User: A tryptophan stands out on the helical surface of mTOR, the growth-regulating kinase, where this nanobody is modelled to sit. Here are the sequences, numbered sequentially rather than by an antibody scheme.

Target: MKHFGELEIQATWYEKLHEWEDALVAYDKKMDTNKDDPELMLGRMRCLEALGEWGQLHQQCCEKWTLVNDETQAKMARMAAAAAWGLGEASPWAPGRE

Starting nanobody: QVQLQESGGGSVQAGGSLRLSCVASGSTSGIMSTDWYRQAPGKQRELVAGIVRNGNTKYGDFVKGRFTISRDNAKNTVYLQMDSLKPEDTAVYYCAAFVIISPDSLEKYWGHGTQVTVSS

Structure prediction before any mutation:
């Protein structure tokens, strides 16, 4: 348990230090044994957002959109918006936005 | 701002088919997903089907392969093909869309609904 908690703390510790690549690696490693944990998934997505990996973030948000519960979808929604905006797929140039 | 207009509802005998349409207008480039919900009198609203901007789909358990959601991007229209209809499918069917409205937010928009009535 403490070893397991230490690994999870390590991911959030890197995140607090803005060591986003290390945080991403830590979340990925943790998810190898906890594939369905929505908090690890959301943590990984925050890392992708911080790194500006809009393509990967958008793809993950779309893939998970219908697979997560409403609470998790609500938490993911902001990152889905950021990713789509970063890719220009929710373009501010769309008619009716102005 | 997105407006959604459903059509294609009506009355049909059990075993029949209907195709519902949901036409989106306004700022449609921001649509993340479009869903069909239904609500029968005295029951809670339930998800029927959904389609995500990447093409992925989801269906409620009760559909059991009888309904198919599809999209025509050129017409900004999402369809629900309803086959092998049962009296239990009688409900008002609503189109809803999750729409990205800014770099940090989405809003959900609802249509007015269309009545589907299935007679035994």
């Amino acid at each position: 348990m403490k070893h397991f908690g230490e690994l999870e703390i390590q991911a959030t510790w890197y995140e607090k230090l803005h060591e986003w690549e290390d945080a991403l690696v830590a979340y990925d490693k943790k998810m190898d044994t906890n594939k369905d944990d929505p908090e690890l998934m959301l943590g990984r997505m925050r890392c992708l957002e911080a790194l500006g990996e809009w393509g990967q973030l958008h793809q993950q948000c779309c893939e998970k959109w219908t697979l997560v519960n409403d609470e998790t979808q609500a938490k993911m929604a902001r990152m889905a918006a950021a990713a789509a905006w970063g890719l220009g797929e929710a373009s501010p140039w769309a008619p009716g936005r102005e | 701002q997105v407006q959604l207009q459903e059509s294609g509802g009506g009355s049909v005998q059990a075993g029949g088919s209907l195709r519902l349409s949901c036409v989106a207008s306004g700022s449609t480039s921001g649509i993340m997903s479009t869903d069909w919900y239904r609500q029968a009198p005295g029951k809670q609203r339930e998800l029927v089907a959904g389609i995500v901007r990447n093409g992925n789909t989801k269906y409620g358990d009760f559909v059991k392969g009888r309904f198919t959601i599809s999209r025509d991007n050129a017409k900004n229209t999402v369809y629900l093909q309803m086959d092998s209809l049962k009296p239990e499918d009688t409900a008002v069917y609503y189109c809803a869309a999750f729409v990205i409205i800014s770099p940090d937010s989405l809003e959900k928009y609802w249509g007015h609904g269309t009545q589907v009535t299935v007679s035994s």

What surrounds that tryptophan?

Advisor: The target's Trp65 meets the binder's Met32 and Ser33 in CDR1, Val52 in CDR2, and Phe98 and Leu106 in CDR3. CDR2 also covers the target's Cys62, while CDR3 lies along an alanine-rich helix leading to the target's Trp85. All structures and binding changes here come from a model's predictions, not from measurements.

User: What does Gly30Phe/Arg53Gln/Asn56Lys do to the binder?

Advisor: It ranks lower than the start, which remains the current lead. Arg53 in CDR2 lies against the target's His58 and Cys62 and hydrogen-bonds to its Glu89 backbone, while Gly30 and Asn56 only graze the surface. The mutant has no reliable placement, so its contacts cannot explain the drop.

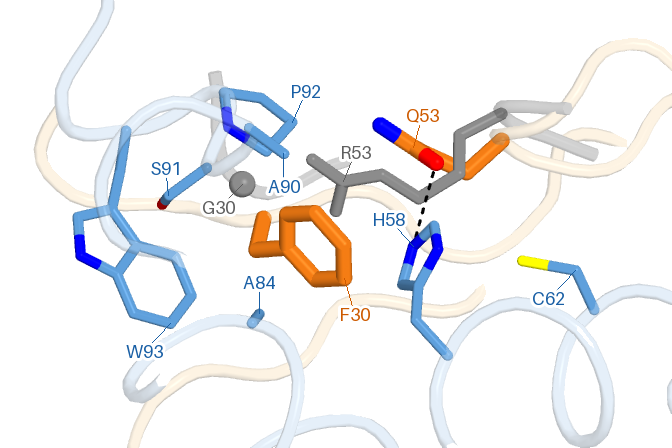
Arg53Gln and Gly30Phe near target His58, Cys62 and Ala90, with old side chains gray, new ones orange and target residues blue. Here and below, any dashes link polar atoms that lie close in one sampled model; the text goes by what most predictions agree on, which may be fewer bonds.

User: And Ser27Asn/Ser29Asp/Asp104Pro?

Advisor: Computed binding goes down sharply. The CDR1 serines make little or no contact, but Asp104 in CDR3 rests against the target's Arg78. Proline removes a complementary charge and constrains the backbone, though the uncertain pose leaves the cause open.

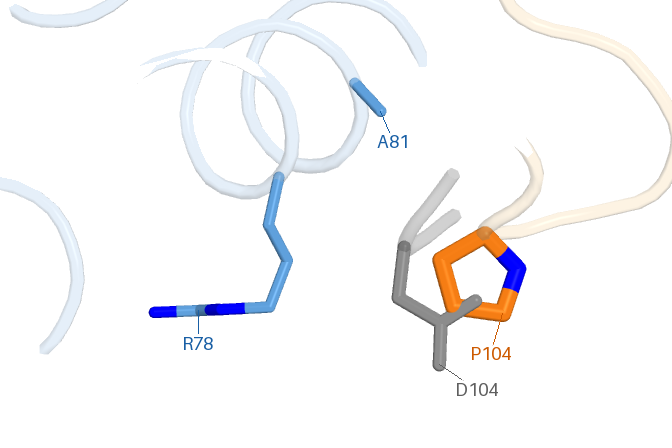
Asp104Pro, overlaid on the earlier pose, with target Arg78 and Ala81.

User: What about Gly30Ala/Arg53Pro/Asn54Val?

Advisor: Predicted affinity is much lower, with no dependable pose. Arg53 and Asn54 both cover the target's Cys62, and replacing them with proline and a branched valine may distort CDR2.

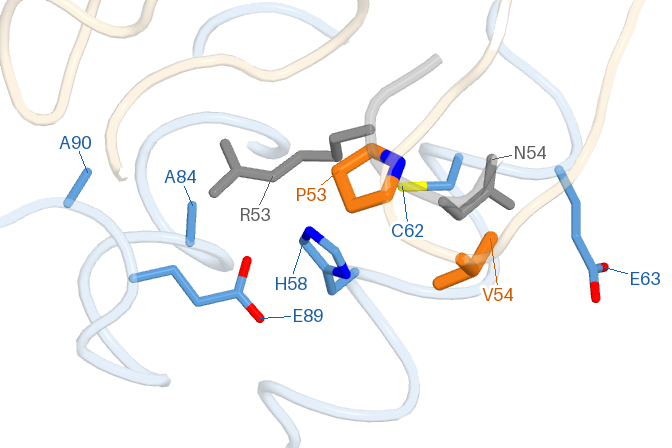
Arg53Pro and Asn54Val near target His58, Cys62 and Glu89.

User: In CDR3, how does Ile100Asn/Ser102Phe/Asp104Phe fare?

Advisor: It ranks far lower, and the model cannot settle on a placement. Ile100 lies on the target's Ala81 and Ala90, a nonpolar patch that probably suits asparagine poorly. The bulky phenylalanines could also contribute.

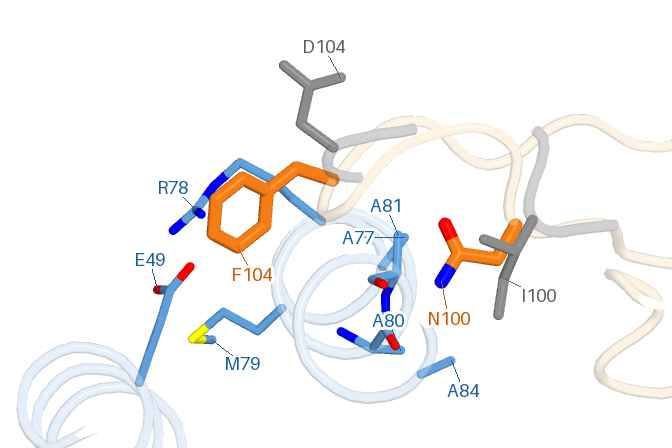
Asp104Phe and Ile100Asn, overlaid on the earlier pose, with target Arg78 and Ala81.

User: What happens with Arg53Val/Phe98Tyr/Leu106Ile?

Advisor: The predicted effect is negative. Phe98 and Leu106 both touch the target's Trp65, and Leu106 also reaches its Ala77 and Ala81. An added hydroxyl or shifted branch could disturb that fit, but the pose is too doubtful to tell.

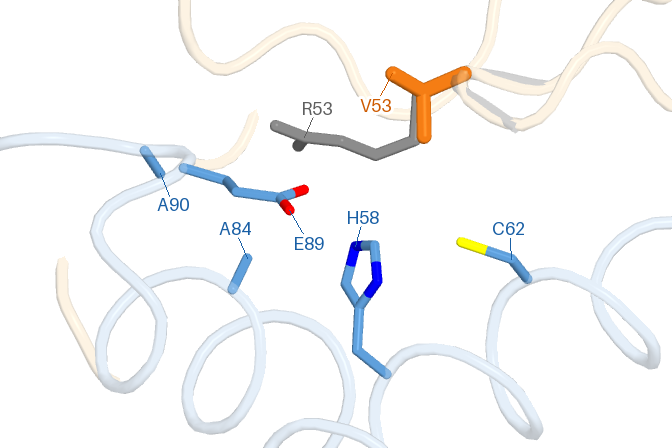
Arg53Val, overlaid on the earlier pose, with target His58, Cys62 and Glu89.

User: And Ser33Asn/Arg53Ser/Ile101Asp?

Advisor: This is predicted to be very harmful, without a trustworthy pose. Ser33 hydrogen-bonds to the target's Trp65, and the longer asparagine may miss that geometry. Ile101Asp also puts a charge near the target's Trp85.

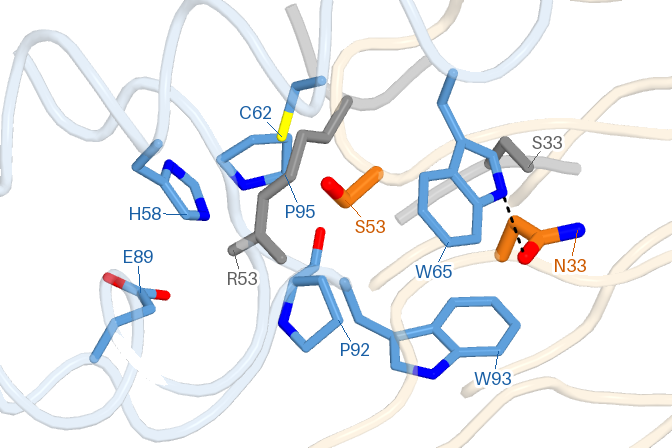
Arg53Ser and Ser33Asn near target His58, Cys62 and Trp65.

User: How about Met32Phe/Arg53Val/Phe98His?

Advisor: Computed binding goes up sharply, and this becomes the current lead. Phe32 keeps methionine's contacts with the target's Cys61, Cys62 and Trp65 and adds Ala80, suggesting that a ring fills this nonpolar space better. Val53 trades arginine's contacts for the target's Trp93, and His98 stays against the target's Trp65. Val53 also appears in a lower-ranking mutant, so the credit belongs to the combination.

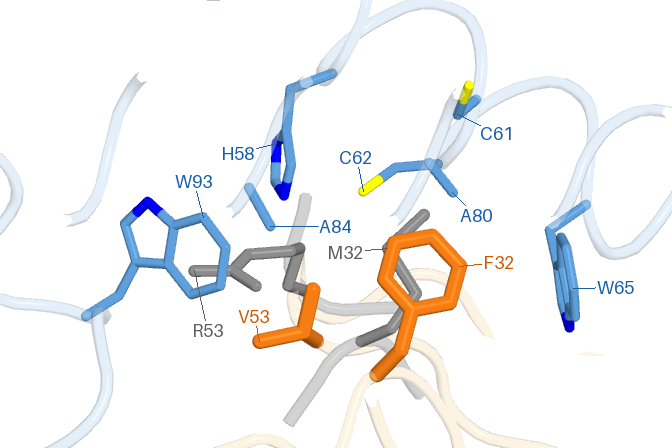
Met32Phe and Arg53Val with target Cys62, Trp65, Ala80 and Trp93.

User: From there, what does Ser33Met/Val53Ser/Lys58Arg do?

Advisor: It ranks far below the current lead and cannot be placed reliably. Methionine lacks the hydroxyl Ser33 offers the target's Trp65, serine is less suited than valine to covering the target's Trp93, and arginine may not reproduce Lys58's hydrogen bond to the target's Thr66 backbone.

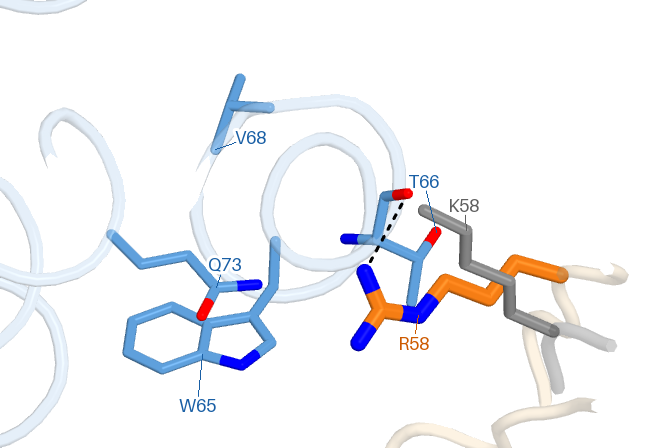
Lys58Arg near target Trp65 and Thr66.

User: And Ile100Leu/Ser102Ile/Pro103Ile?

Advisor: Predicted affinity is much lower, which the contacts do not explain. Leu100 still touches the target's Ala81, Ile103 keeps the backbone hydrogen bond to its Ala82, and Ile102 gains a backbone hydrogen bond to its Trp85. Losing proline's rigidity is one possible cost.

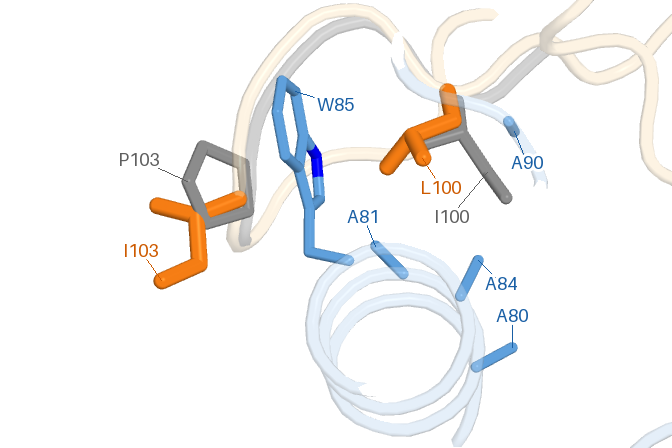
Ile100Leu and Pro103Ile with target Ala81 and Trp85.

User: What about Ser29Arg/Ser102Tyr/Leu106Ile?

Advisor: The predicted effect is strongly negative. Tyr102 now lies against the target's Trp85, while Pro103 loses both that residue and its bond to the target's Ala82, so the new ring may displace it. Position 106 also loses the target's Ala81, and position 29 its Pro95.

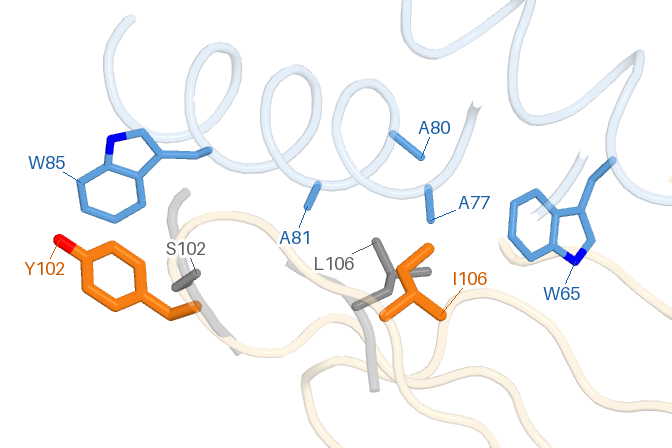
Leu106Ile and Ser102Tyr with target Trp65, Ala81 and Trp85.

User: How does Phe32Leu/Lys58Ile/Ser102Thr compare?

Advisor: Computed binding goes down steeply, and the pose is uncertain. Leucine offers less surface than Phe32 to the space beside the target's Trp65, and isoleucine has no amine to bond with its Thr66 backbone. Either could matter.

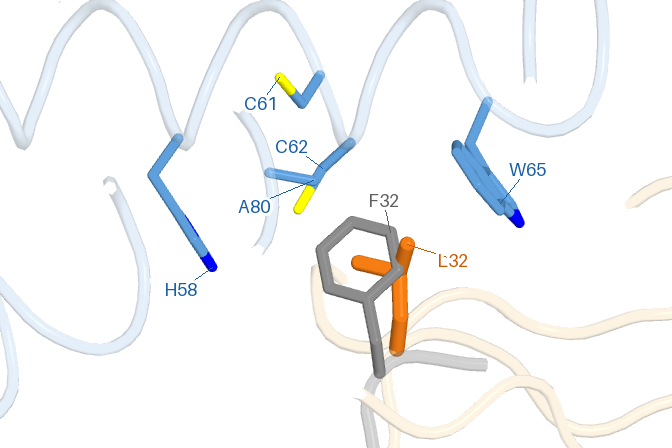
Phe32Leu near target Cys61, Trp65 and Ala80.

User: And Ser29Met/Ile100Ser/Leu106Tyr?

Advisor: It ranks far lower, and the nanobody shifts. Tyr106 keeps the target's Ala77 but loses Trp65 and Ala81, suggesting that the ring fits leucine's place poorly. Ser100 gains a hydrogen bond to the target's Trp85, but the bonds to its Thr66 and Ala82 disappear, as does contact with its Arg78.

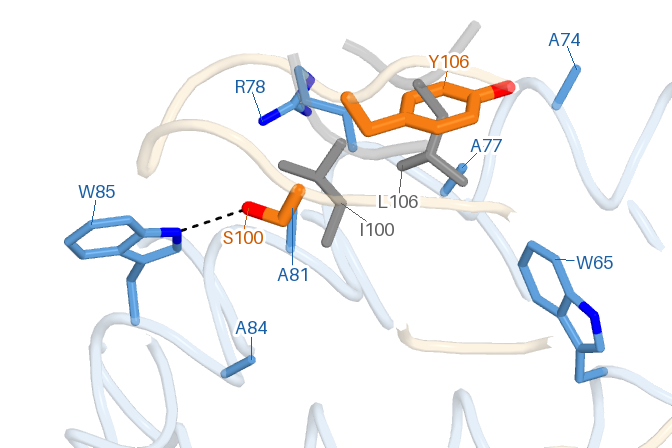
Leu106Tyr and Ile100Ser with target Trp65, Ala77, Ala81 and Trp85.

User: What does Val53Ser/Asn54Asp/His98Phe do?

Advisor: It is predicted to be very harmful. Position 53 loses the target's Trp93, and Lys58 loses its hydrogen bond. Asp54 still touches the target's Cys62 but may be repelled by the neighbouring Glu63. Phe98 keeps the target's Trp65, so the visible losses lie in CDR2.

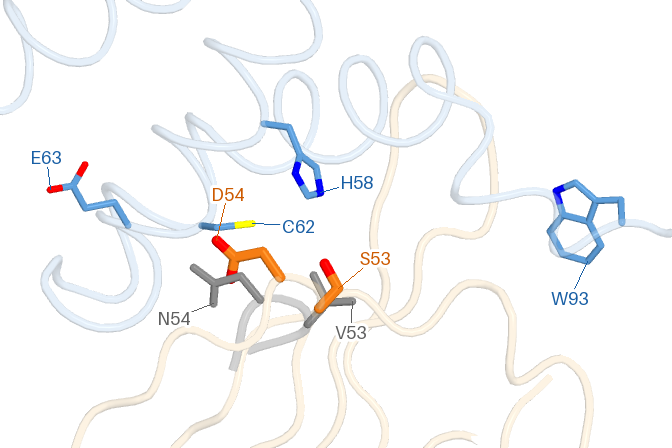
Val53Ser and Asn54Asp with target Cys62, Glu63 and Trp93.

User: How about Phe32Trp/Asp104Tyr/Ser105Ala?

Advisor: Predicted affinity is higher, making this the current lead. Trp32 keeps phenylalanine's contacts and extends to the target's His58 and Ala84, and Ser33 now also presses against the target's Trp65. Tyr104 and Ala105 only brush the target, and Lys58 loses its hydrogen bond. The larger ring, bridging the helices, is the likeliest source of the gain, though it is not tested alone.

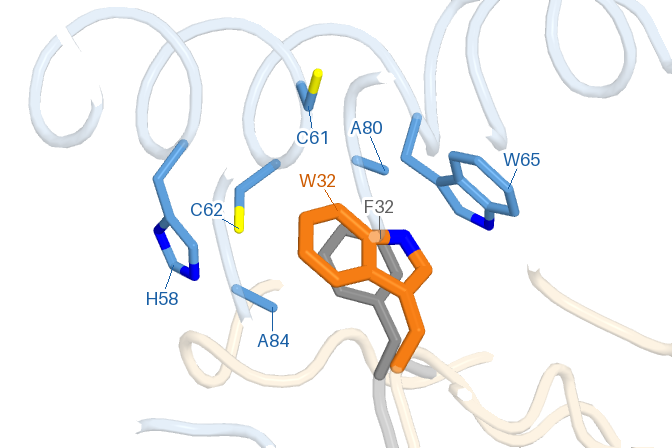
Phe32Trp with target His58, Cys62, Trp65, Ala80 and Ala84.

User: And Ser29Asn/Trp32Tyr/Tyr104Phe on that design?

Advisor: It ranks far below the current lead, with no credible pose. Positions 29 and 104 are peripheral, so suspicion falls on Tyr32, which is smaller than tryptophan and brings a hydroxyl into largely nonpolar surroundings.

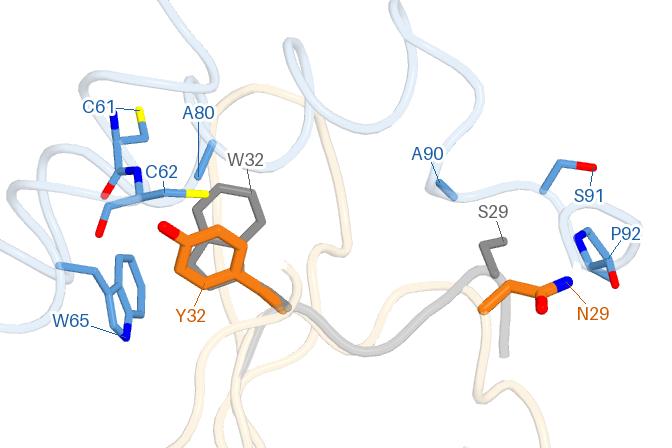
Trp32Tyr and Ser29Asn, overlaid on the earlier pose, with target Trp65, Ala80 and Ser91.

User: What happens with Asn56Leu/Pro103Lys/Tyr104Arg?

Advisor: Computed binding goes down. Leu56 settles onto the target's Cys62 and Glu63, and Lys103 keeps proline's contacts. However, Arg104 meets the target's Arg78, where like charges may repel, and Ser33 fits less closely against the target's Trp65.

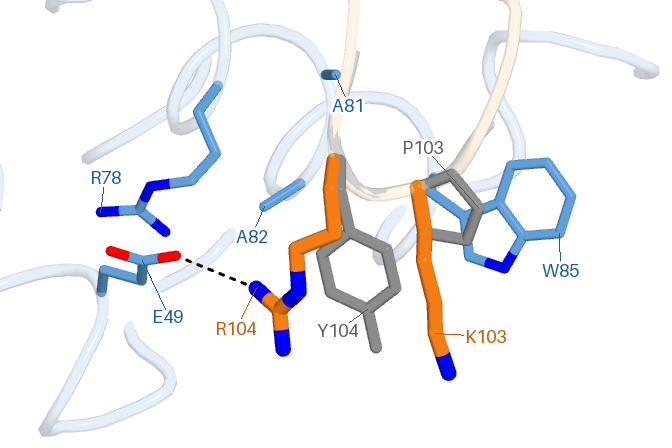
Pro103Lys and Tyr104Arg with target Arg78, Ala82 and Trp85.

User: And Gly30Ala/Trp32Leu/Tyr104Asp?

Advisor: The predicted effect is large and negative. Of tryptophan's partners, Leu32 keeps only the target's Trp65, probably leaving the space underfilled. Ser33 also loosens, and Leu106 loses the target's Ala81. Asp104 regains the target's Arg78, but this does not compensate.

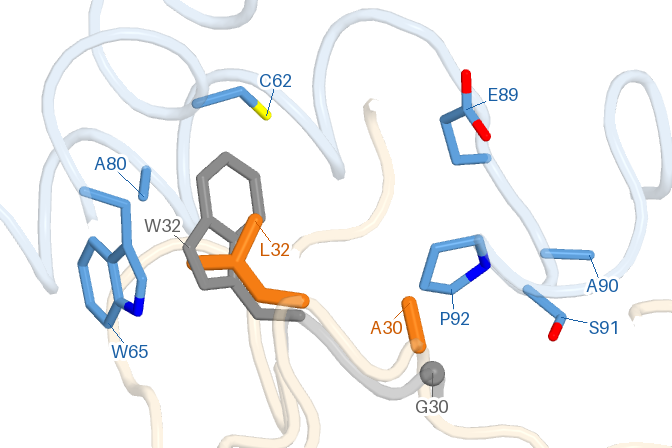
Trp32Leu and Gly30Ala with target Trp65, Ala80 and Ala90.

User: What about Asn54His/Lys58Trp/Tyr104Phe?

Advisor: Predicted affinity is far lower, and the pose moves. Position 54 switches from the target's Cys62 to its His58, Trp58 stays on the target's Thr66, and Phe104 remains peripheral. Trp32 loses the target's Ala84, so the bulkier CDR2 may be levering it out of place.

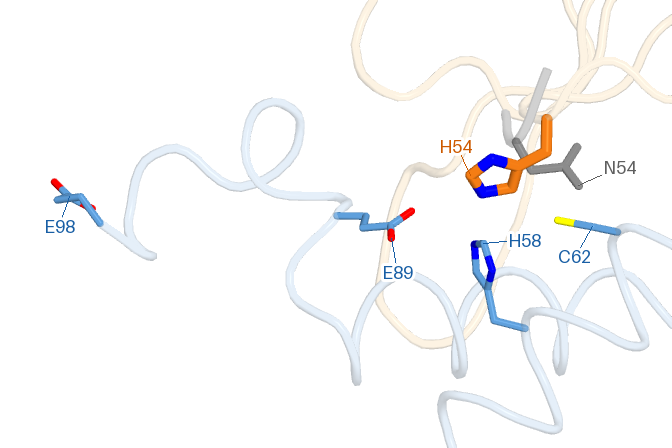
Asn54His with target His58 and Cys62.

User: And Trp32Met/His98Phe/Tyr104Val?

Advisor: It ranks much lower, and its placement is unresolved. Both of the binder's mutated positions beside the target's Trp65 revert to their starting residues. Flexible methionine probably covers less than tryptophan, but the other mutations may share the blame.

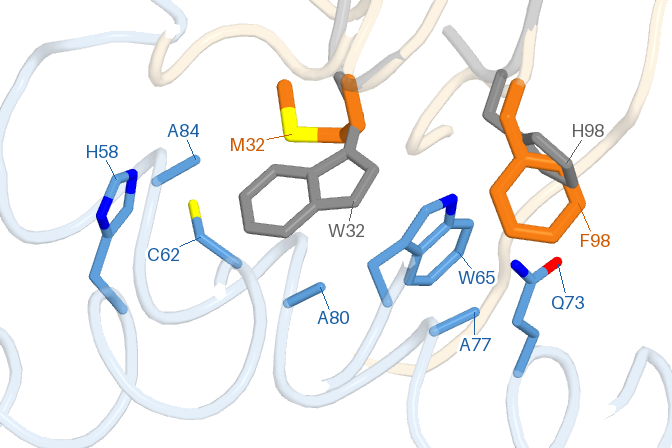
Trp32Met and His98Phe, overlaid on the earlier pose, with target Trp65, Ala80 and Ala84.

User: Which design ranks highest overall?

Advisor: The one carrying Met32Trp/Arg53Val/Phe98His/Asp104Tyr/Ser105Ala relative to the start. Its predicted affinity is far higher than the starting nanobody's, though the modelled interface is only moderately confident.

Final nanobody: QVQLQESGGGSVQAGGSLRLSCVASGSTSGIWSTDWYRQAPGKQRELVAGIVVNGNTKYGDFVKGRFTISRDNAKNTVYLQMDSLKPEDTAVYYCAAHVIISPYALEKYWGHGTQVTVSS

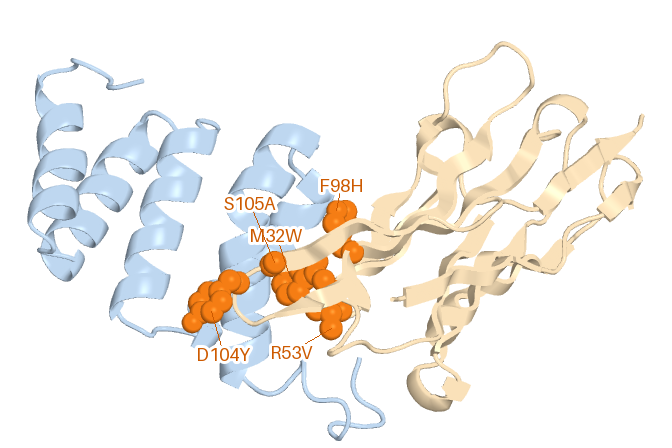
The whole final complex, with the target pale blue, the binder pale orange and side chains that differ from the start as orange spheres.

User: What does this target want from a binder?

Advisor: The predictions favor a large aromatic side chain at binder position 32, with tryptophan reaching from the target's His58, Cys61, Cys62 and Trp65 across to Ala80 and Ala84. Around the target's Trp65, they favor keeping the binder's small, hydrogen-bonding Ser33, nonpolar Val52 and Leu106, and the ring of His98. The binder's Ile100 and Pro103 cover the target's Ala81 and Trp85, with the Pro103 backbone bonding to its Ala82. In CDR2, Asn54 and Lys58 rest on the target's Cys62 and Thr66. Val53 and Tyr104 are carried along but make no firm contact in the final model.

The predictions disfavor shrinking Trp32, reshaping Leu106, making position 100 polar, adding bulk at 54, 58 or 102, and placing a positive charge by the target's Arg78. Since every mutant combines several mutations, these preferences are inferences from the combinations.